A nanobody against an Acidobacteriota cysteine methyltransferase

The binder covers a patch of loops and an adjoining helix on a cysteine methyltransferase from an Acidobacteriota bacterium. The loops offer backbone groups for hydrogen bonding, while the helix mixes nonpolar and charged side chains.

Target: MLLVDELPSPIGPLTLTVRDGRVCLLHFGPRDSYVDRALARWYPGVTAAAGTAPHVREMLDSYFDGNIAALDRIDVEFNGTPFQRRVWDALRSIEAGATTSYAALAHVVGAPRAVRAVGAANGANPVAVIVPCHRVIGSNGSLTGYGGGMDRKKWLLAHEARHSGLFHSVPGSRSSVLDPGSRF

Starting nanobody: QVQLVESGGGLVQAGGSLRLSCAASGRTSSITTNGWFRQAPGKEREFVAAIISVLEETYYADSVKGRFTISRDNAKNTVYLQMNSLKPEDTAVYYCAAIGDGTISIPEKYFQYWGQGTQVTVSS

The two are predicted to dock like this:
């Protein structure tokens, strides 16, 4: 069974698609033609029903409330080339509250001379946030780019930095209370 | 290689103000995070404030929030800590620190470069 769950978040509406309890897509925005084309390609002839994925929602809500390690408890299913899947798997090893470089990621996946290809695979990540492509930045600390937009990348990194344990109980319990989420 | 040099420490009366400076030199282009930490005699070093310029974010310990302000002058490669409404409890050696390996983080374990420290003494 393939579920499509649309939910609010501090970084705007999200659409997630879940197959057998595993997230296969997290898209910024409502269900649109991008989502439908991806599902038709990966799961030909399968109807994607609107529904709620309560475990995934609980973990995402927990993440946005400041439990930044909660994403690790979400199961994922990758639709991509073997190289893409290696890169996406490696992304899940990047600790919340930290970042890595494209060059370091290329080394981890065994392709140290293919930094541009690693960057392209990172940008093709179908499960945004949960598979943390936002944690990959330039070697000099530049944010470079992000498929969900730079404002979302900045927000996610700031959120994870805020909750990485350096200071407890900093102002406001959640960004959505203090940050007008309408910006997205 | 990044070198950090603090200045601006000294003796000040309770209720007074002091501005600390941290000048960075060397390979500063990979600095992502600047921070201030402090250590009072017999205590562990504690976080005071941090700034992540690329994210336009500042962070403060609860004990200094509303009284201290961290800022950065990119043209001078200098980070400041403006300390207002000082209390005797703020007496400590203040260290500036930086993360310079291109990562964005705040936990103290990620700070690689440290200044020599500057003494701040707040008299009652």
């Amino acid at each position: 069974m393939l579920l499509v769950d649309e939910l609010p978040s501090p970084i705007g509406p999200l659409t997630l698609t879940v197959r057998d309890g595993r997230v296969c897509l997290l898209h910024f925005g409502p269900r649109d033609s991008y989502v439908d084309r991806a599902l038709a390609r990966w799961y030909p002839g399968v109807t994607a029903a609107a529904g709620t994925a309560p475990h995934v929602r609980e973990m995402l809500d927990s993440y946005f409330d400041g439990n930044i390690a909660a994403l690790d408890r979400i199961d994922v299913e990758f639709n991509g080339t073997p190289f893409q899947r290696r890169v996406w798997d490696a992304l899940r090893s990047i600790e919340a509250g930290a970042t890595t470089s494209y060059a370091a990621l290329a080394h981890v996946v065994g392709a140290p001379r293919a930094v541009r290809a690693v960057g392209a695979a990172n940008g093709a990540n179908p499960v945004a946030v949960i598979v943390p492509c936002h944690r990959v930045i330039g070697s000099n600390g530049s944010l470079t780019g992000y498929g969900g937009g730079m404002d979302r990348k900045k927000w996610l990194l700031a959120h994870e930095a805020r909750h990485s344990g350096l200071f407890h109980s900093v102002p406001g319990s959640r960004s959505s209370v203090l940050d007008p989420g309408s910006r997205f | 290689q990044v070198q950090l040099v603090e200045s601006g420490g000294g003796l000040v009366q309770a209720g007074g103000s002091l501005r600390l400076s941290c000048a960075a030199s060397g390979r500063t282009s990979s600095i992502t995070t600047n921070g201030w930490f402090r250590q009072a005699p017999g205590k562990e070093r504690e976080f005071v404030a941090a700034i992540i310029s690329v994210l336009e974010e500042t962070y403060y310990a609860d004990s200094v929030k509303g009284r201290f302000t961290i800022s950065r002058d990119n043209a001078k490669n200098t980070v400041y800590l403006q300390m207002n409404s000082l209390k005797p409890e703020d007496t400590a050696v203040y260290y500036c620190a930086a993360i310079g390996d291109g990562t964005i983080s705040i936990p103290e374990k990620y700070f690689q470069y440290w200044g020599q420290g500057t003494q701040v003494t707040v008299s009652s």

Structures and outcomes alike are computed, with each change's effect inferred from the predicted interface rather than measured. Numbering is sequential along each chain, not an antibody scheme. All substitutions are in the binder, and each candidate is built on and compared with the current lead, initially the starting nanobody.

The first candidate carries S105F and I106E in CDR3. S105 hydrogen-bonds to the backbone of target G97, and I106 rests against target A161 and F167. The pair is predicted to be strongly deleterious. The binder moves, bringing its I52 and F111 against target F167, but F105 only grazes target A98 and T99, and E106 finds no lasting partner. Losing a hydroxyl and putting charge at a nonpolar contact could both contribute.

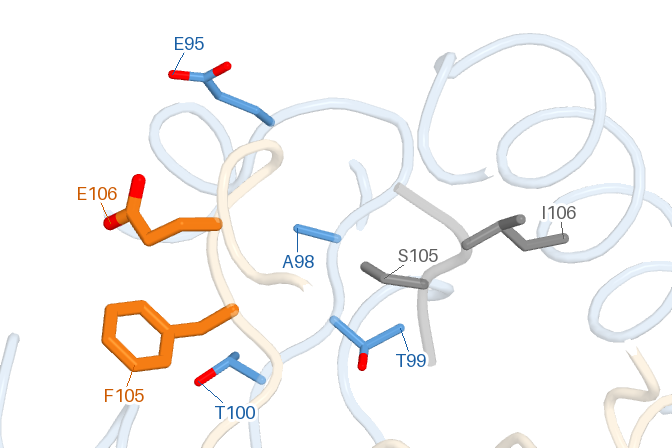
S105F and I106E near target E95, A98, T99 and T100, with the old binder overlaid on the new pose, old side chains in gray, new ones in orange and target residues in blue. Here and below, any dashes link polar atoms that lie close in one sampled model; a bond that most other predictions lack is treated as absent in the text.

Next come L55G and I106N. L55, in CDR2, nestles among target L143, K154, L157 and A158, while I106 meets target A161 and F167. This candidate is predicted to bind much more weakly, and it cannot be placed reliably. Both substitutions remove nonpolar bulk that probably helps seat the binder.

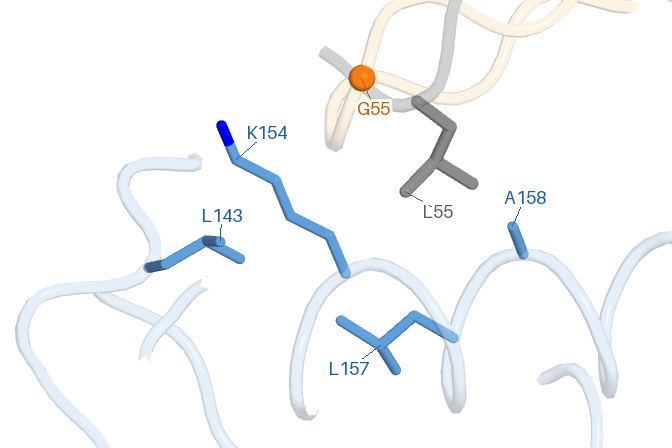
L55G beside target L143, K154, L157 and A158.

T32Y in CDR1 accompanies T103Y in CDR3. Binder T32 brushes target G141, and T103 brushes target T99 and I137. Together they are predicted to be deleterious. Y32 reaches target I137 and G141, Y103 meets target G97 and A98, and new hydrogen bonds form. However, the repositioned binder loses the contacts of its E57 and Y59 with the target helix, including a salt bridge to R162, which may outweigh the gains.

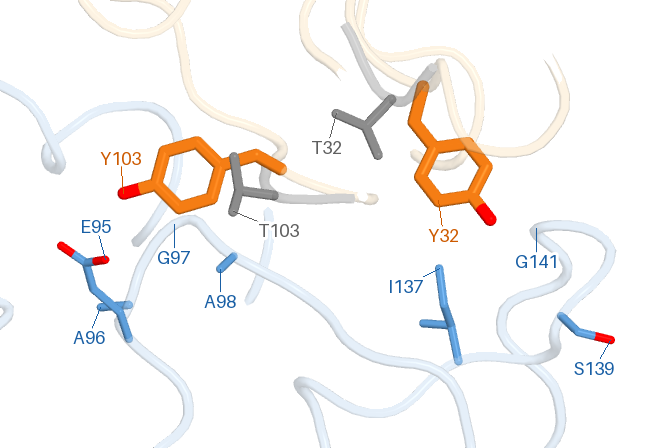
Overlay of T103Y and T32Y near target G97, A98, I137 and G141.

L55E and E57D both alter CDR2, where L55 lies against target L143 and the helix, and E57 touches target A158 and pairs with R162. Much weaker binding is predicted, with no dependable placement. Glutamate probably suits the leucine's largely nonpolar surroundings poorly, and the shorter aspartate may not reach the arginine.

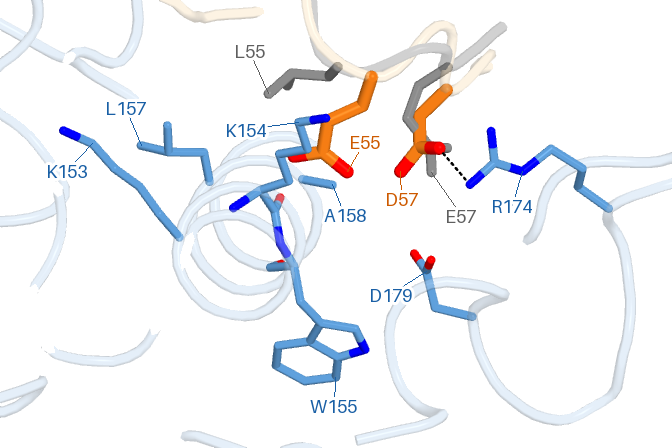
L55E and E57D near target K154, L157 and A158.

Another candidate combines I106V, at the contact with target A161 and F167, and E108M, where the glutamate skims target L166. The change is predicted to be neutral, so the current lead stays. In an adjusted pose, V106 touches target A161 and L166, while M108 has no consistent partner. Binder K109 gains a salt bridge to target E95, and Y110 reaches target A98. Valine may preserve enough nonpolar character at 106.

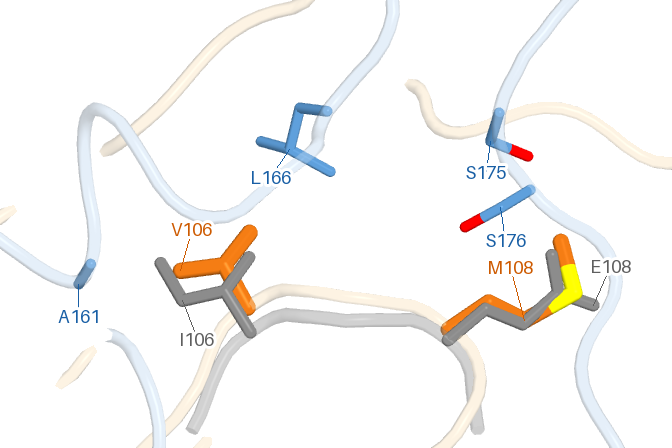
Overlay of I106V and E108M near target A161 and L166.

I52T in CDR2 and K109V in CDR3 replace residues that lightly touch target A161 and E95, respectively. The combination is predicted to be highly deleterious and yields no reliable complex. Such faint contacts hardly explain this, although removing a positive charge near the target glutamate may matter.

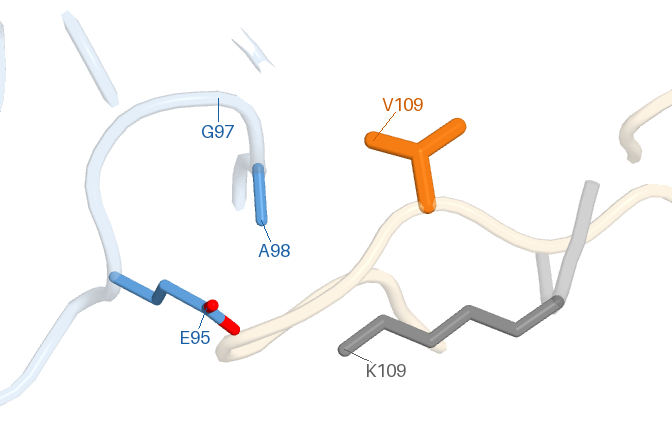
K109V laid onto the earlier pose, near target E95, G97 and A98.

L55F enlarges the leucine beside target L143, K154, L157 and A158, and S105D replaces the serine bonded to target G97. The candidate is predicted to bind far more weakly, and its position is uncertain. The ring may fit poorly, and aspartate cannot donate a hydrogen bond to a backbone carbonyl as serine can.

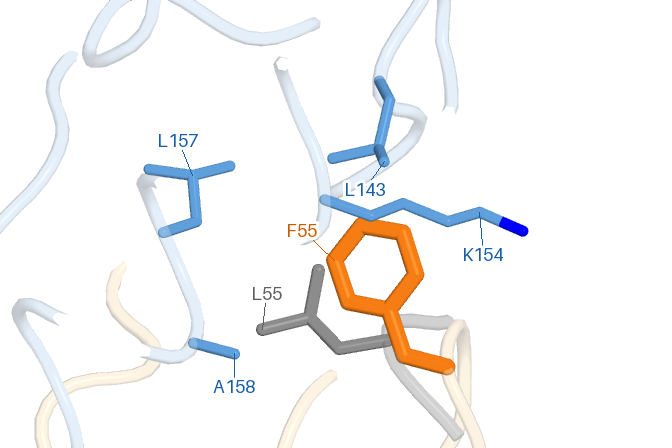
L55F laid onto the earlier pose, among target L143, K154, L157 and A158.

T103P and P107I remodel CDR3, where T103 grazes target T99 and I137, and P107 leans on target S164. This pair is predicted to be strongly beneficial and becomes the current lead. As the binder resettles, P103 lies against target T99, and I107 spans target G97 and S164. Binder S105 and Y110 gain contact with target A98, and K109 forms a salt bridge with target E95. Isoleucine may fill the space between loop and helix better, though moving the proline could also reshape CDR3.

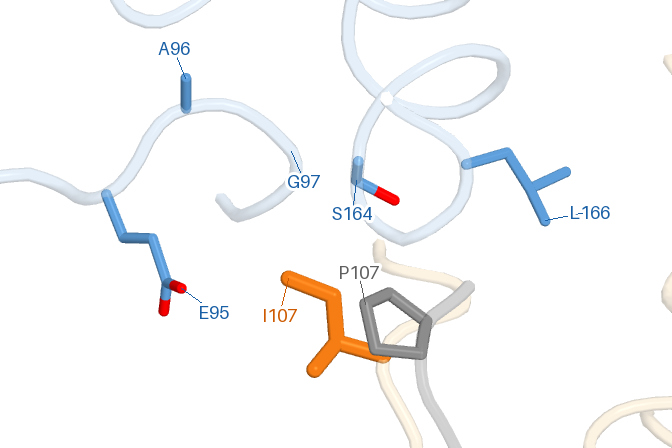
P107I near target E95, G97, S164 and L166.

V54T alters the CDR2 valine resting on target L143, while I107V shortens the side chain between target G97 and S164. Binding is predicted to be much weaker. In the displaced binder, T54 only skims target G141, L143 and K154, V107 only skims target S164, and S105 loses contact with target A98. Small losses of nonpolar surface appear to loosen both sites.

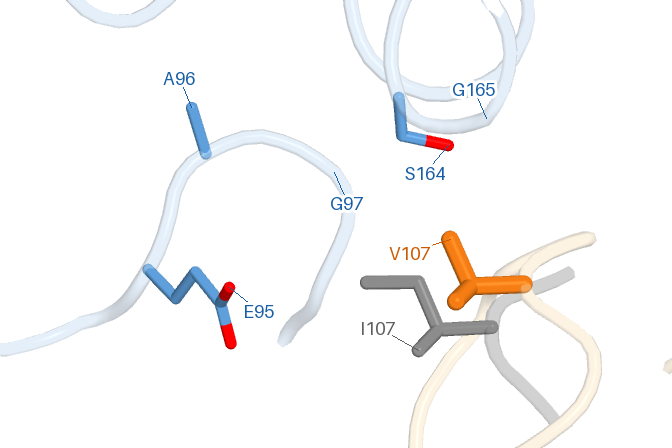
I107V near target E95, G97 and S164.

D101E lengthens a CDR3 residue that brushes target S139 and N140, and I107P restores proline at the contact with target G97 and S164. The result is predicted to be severely deleterious, with no trustworthy pose. Losing the isoleucine may contribute, but the starting nanobody has a defined pose with proline here, so D101E or the neighbouring P103 may also matter.

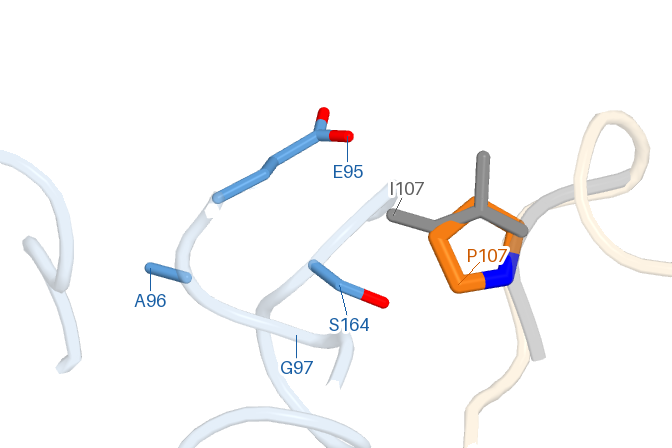
I107P laid onto the earlier pose, near target G97 and S164.

P103V replaces the proline lying on target T99, and E108R reverses a charge that has no regular target partner. This candidate is predicted to bind more tightly and becomes the current lead. V103 itself only grazes target T99, but after a small rearrangement of contacts the backbone of binder G102 hydrogen-bonds to target T99 and S139, and that of I104 pairs with the T99 backbone. R108 meets target F184, while binder L55 leaves target L143. Removing proline may let CDR3 align with the target loops, although the arginine could share the credit.

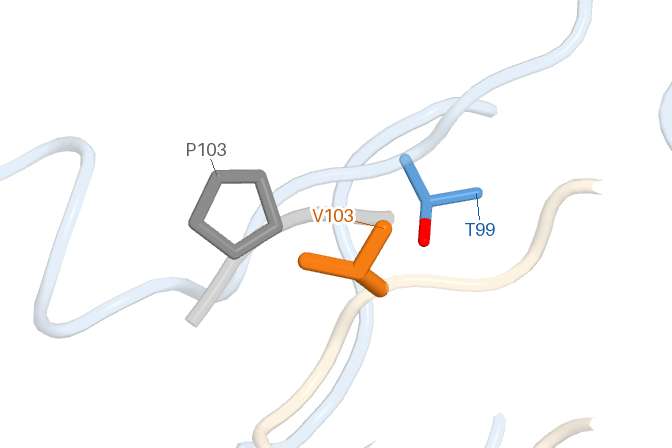
P103V beside target T99.

T32D and I52L change residues in light contact with target G141 and A161, respectively. They are predicted to be very deleterious, and no convincing placement emerges. The contacts offer little explanation; isoleucine at 52 might help support CDR2.

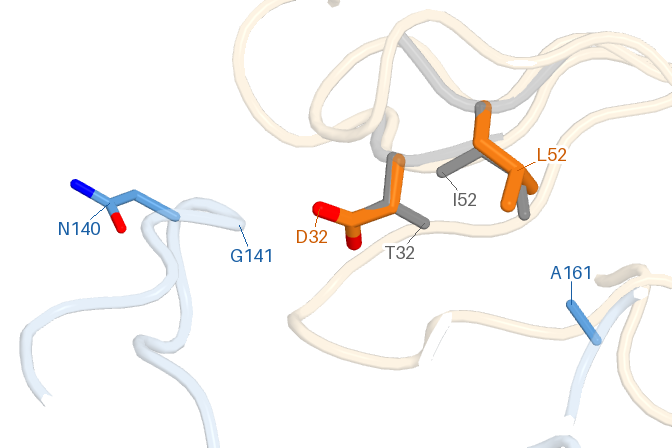
T32D and I52L laid onto the earlier pose, near target N140, G141 and A161.

S105D is now paired with I107T. The serine bonds to target G97 and touches A98, and the isoleucine contacts target G97 and S164. Far weaker binding is predicted. D105 disengages, T107 only brushes target E95 and A98, and binder G102 loses its hydrogen bonds. The moved binder gains a salt bridge from its E56 to target K154 and contacts with target F167, which apparently cannot offset the loosened CDR3.

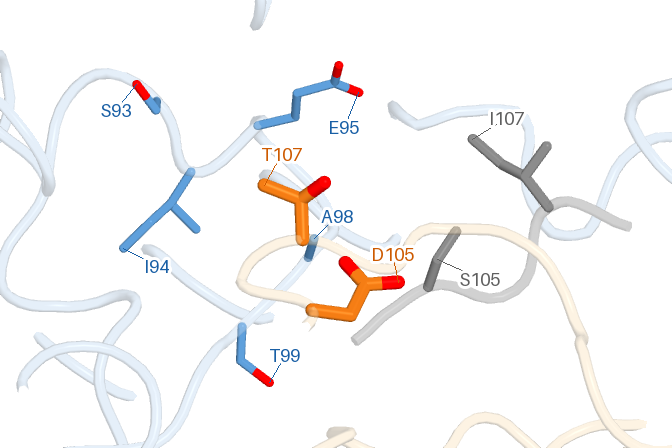
Overlay of I107T and S105D near target E95, A98 and T99.

S105R and Y110K replace residues that hydrogen-bond to target G97 and E95, respectively, and that both touch target A98. The pair is predicted to be strongly deleterious. The binder adopts another pose, with R105 lacking a stable partner and K110 touching target F184 and bonding to its backbone. Positive charge near target E95 seems a poor substitute for well-placed hydroxyls.

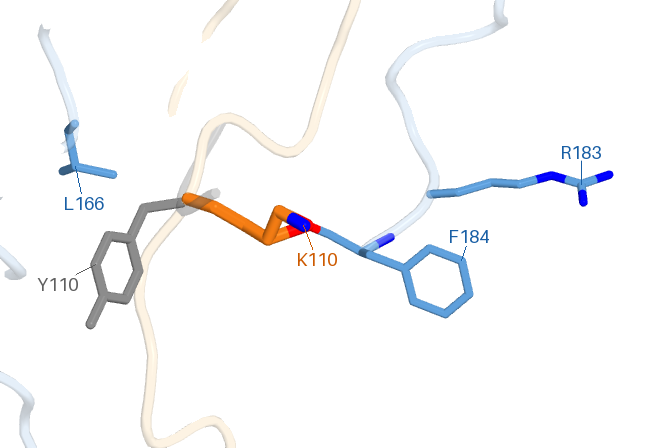
Overlay of Y110K near target L166, R183 and F184.

T32L changes the threonine grazing target G141, and Y59D changes the CDR2 tyrosine lying across target A161 and R162. The candidate is predicted to bind much more weakly. L32 meets target G141 more fully and binder I107 reaches target E95, but D59 makes no lasting contact. Binder L55 loses target A158, and binder G102 loses its hydrogen bonds. The ring probably serves the helix better than a short acid, despite the nearby arginine.

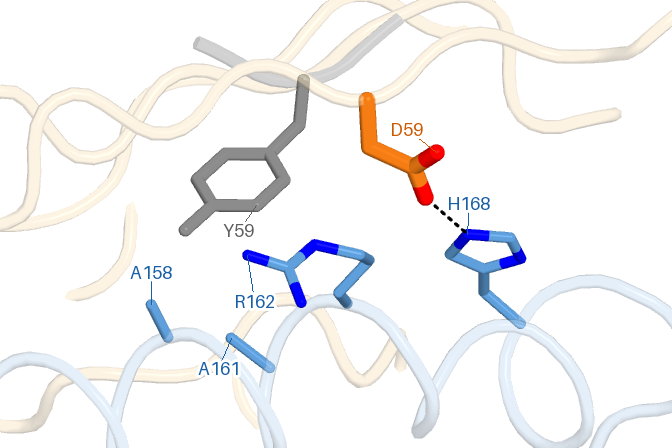
Y59D near target A158, A161 and R162.

S29Y enlarges a CDR1 serine that skims target N140, while L55Q replaces the leucine against target K154, L157 and A158. A large deleterious effect is predicted. Y29 finds no firm partner, and Q55 only brushes target L143. In the altered pose, binder V54 reaches target G141, but binder E57 loses target A158 and I104 no longer rests on target T99. A polar amide likely fits the leucine's site poorly.

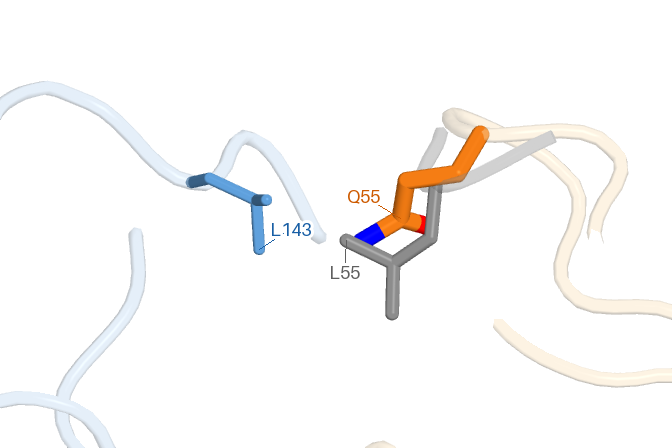
Overlay of L55Q beside target L143.

V103Y and I107F put aromatic rings where valine grazes target T99 and isoleucine spans target G97 and S164. Predicted binding is far weaker. The binder is repositioned, with Y103 against target T100 and P180, and F107 against target E95. The rings may be too bulky for the previous arrangement.

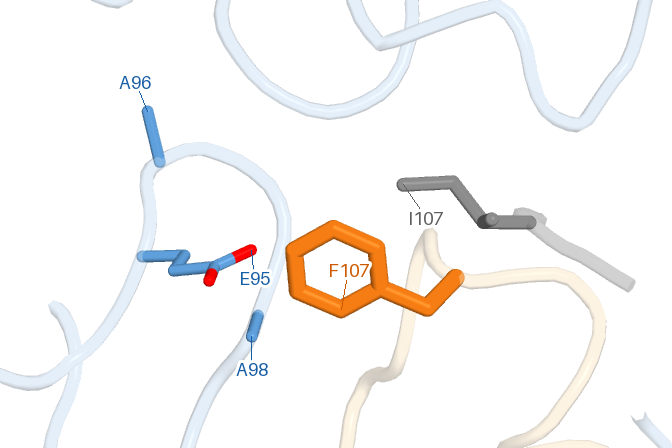
Overlay of I107F near target E95, A96 and A98.

The best design carries T103V, P107I and E108R. It has a confidently modelled interface and is predicted to bind much more tightly than the starting nanobody.

Final nanobody: QVQLVESGGGLVQAGGSLRLSCAASGRTSSITTNGWFRQAPGKEREFVAAIISVLEETYYADSVKGRFTISRDNAKNTVYLQMNSLKPEDTAVYYCAAIGDGVISIIRKYFQYWGQGTQVTVSS

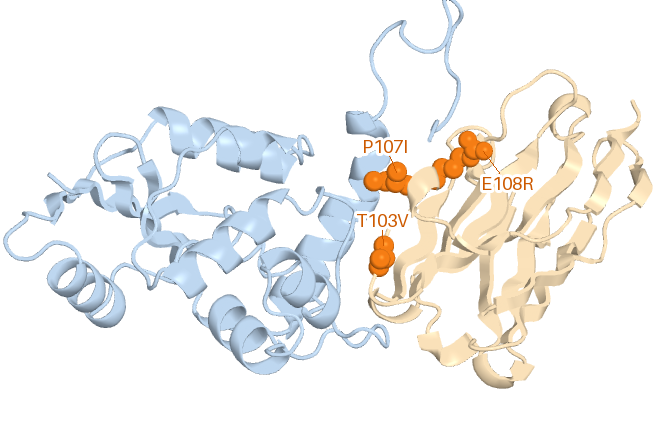
The whole final complex, with the target pale blue, the binder pale orange and side chains that differ from the start as orange spheres.

Because substitutions come in pairs, individual preferences remain inferences. Along the target loops, the predictions favor a CDR3 whose backbone at G102 and I104 can hydrogen-bond to target T99, with G102 also reaching target S139. They favor serine at 105 for the target G97 backbone, isoleucine at 107 between target G97 and S164, and lysine at 109 and tyrosine at 110 for target E95. Valine at 103 with arginine at 108, which meets target F184, is the preferred combination.

Around the helix, the predictions favor nonpolar contact: valine at 54 on target L143, leucine at 55 against target K154, L157 and A158, tyrosine at 59 across target A161 and R162, and isoleucine or valine at 106 on target A161. They disfavor candidates with polar replacements at these positions, glycine or phenylalanine at 55, tyrosine at 103, charge or bulk at 105, a smaller or aromatic residue at 107, or changes at the lightly contacting T32 and I52.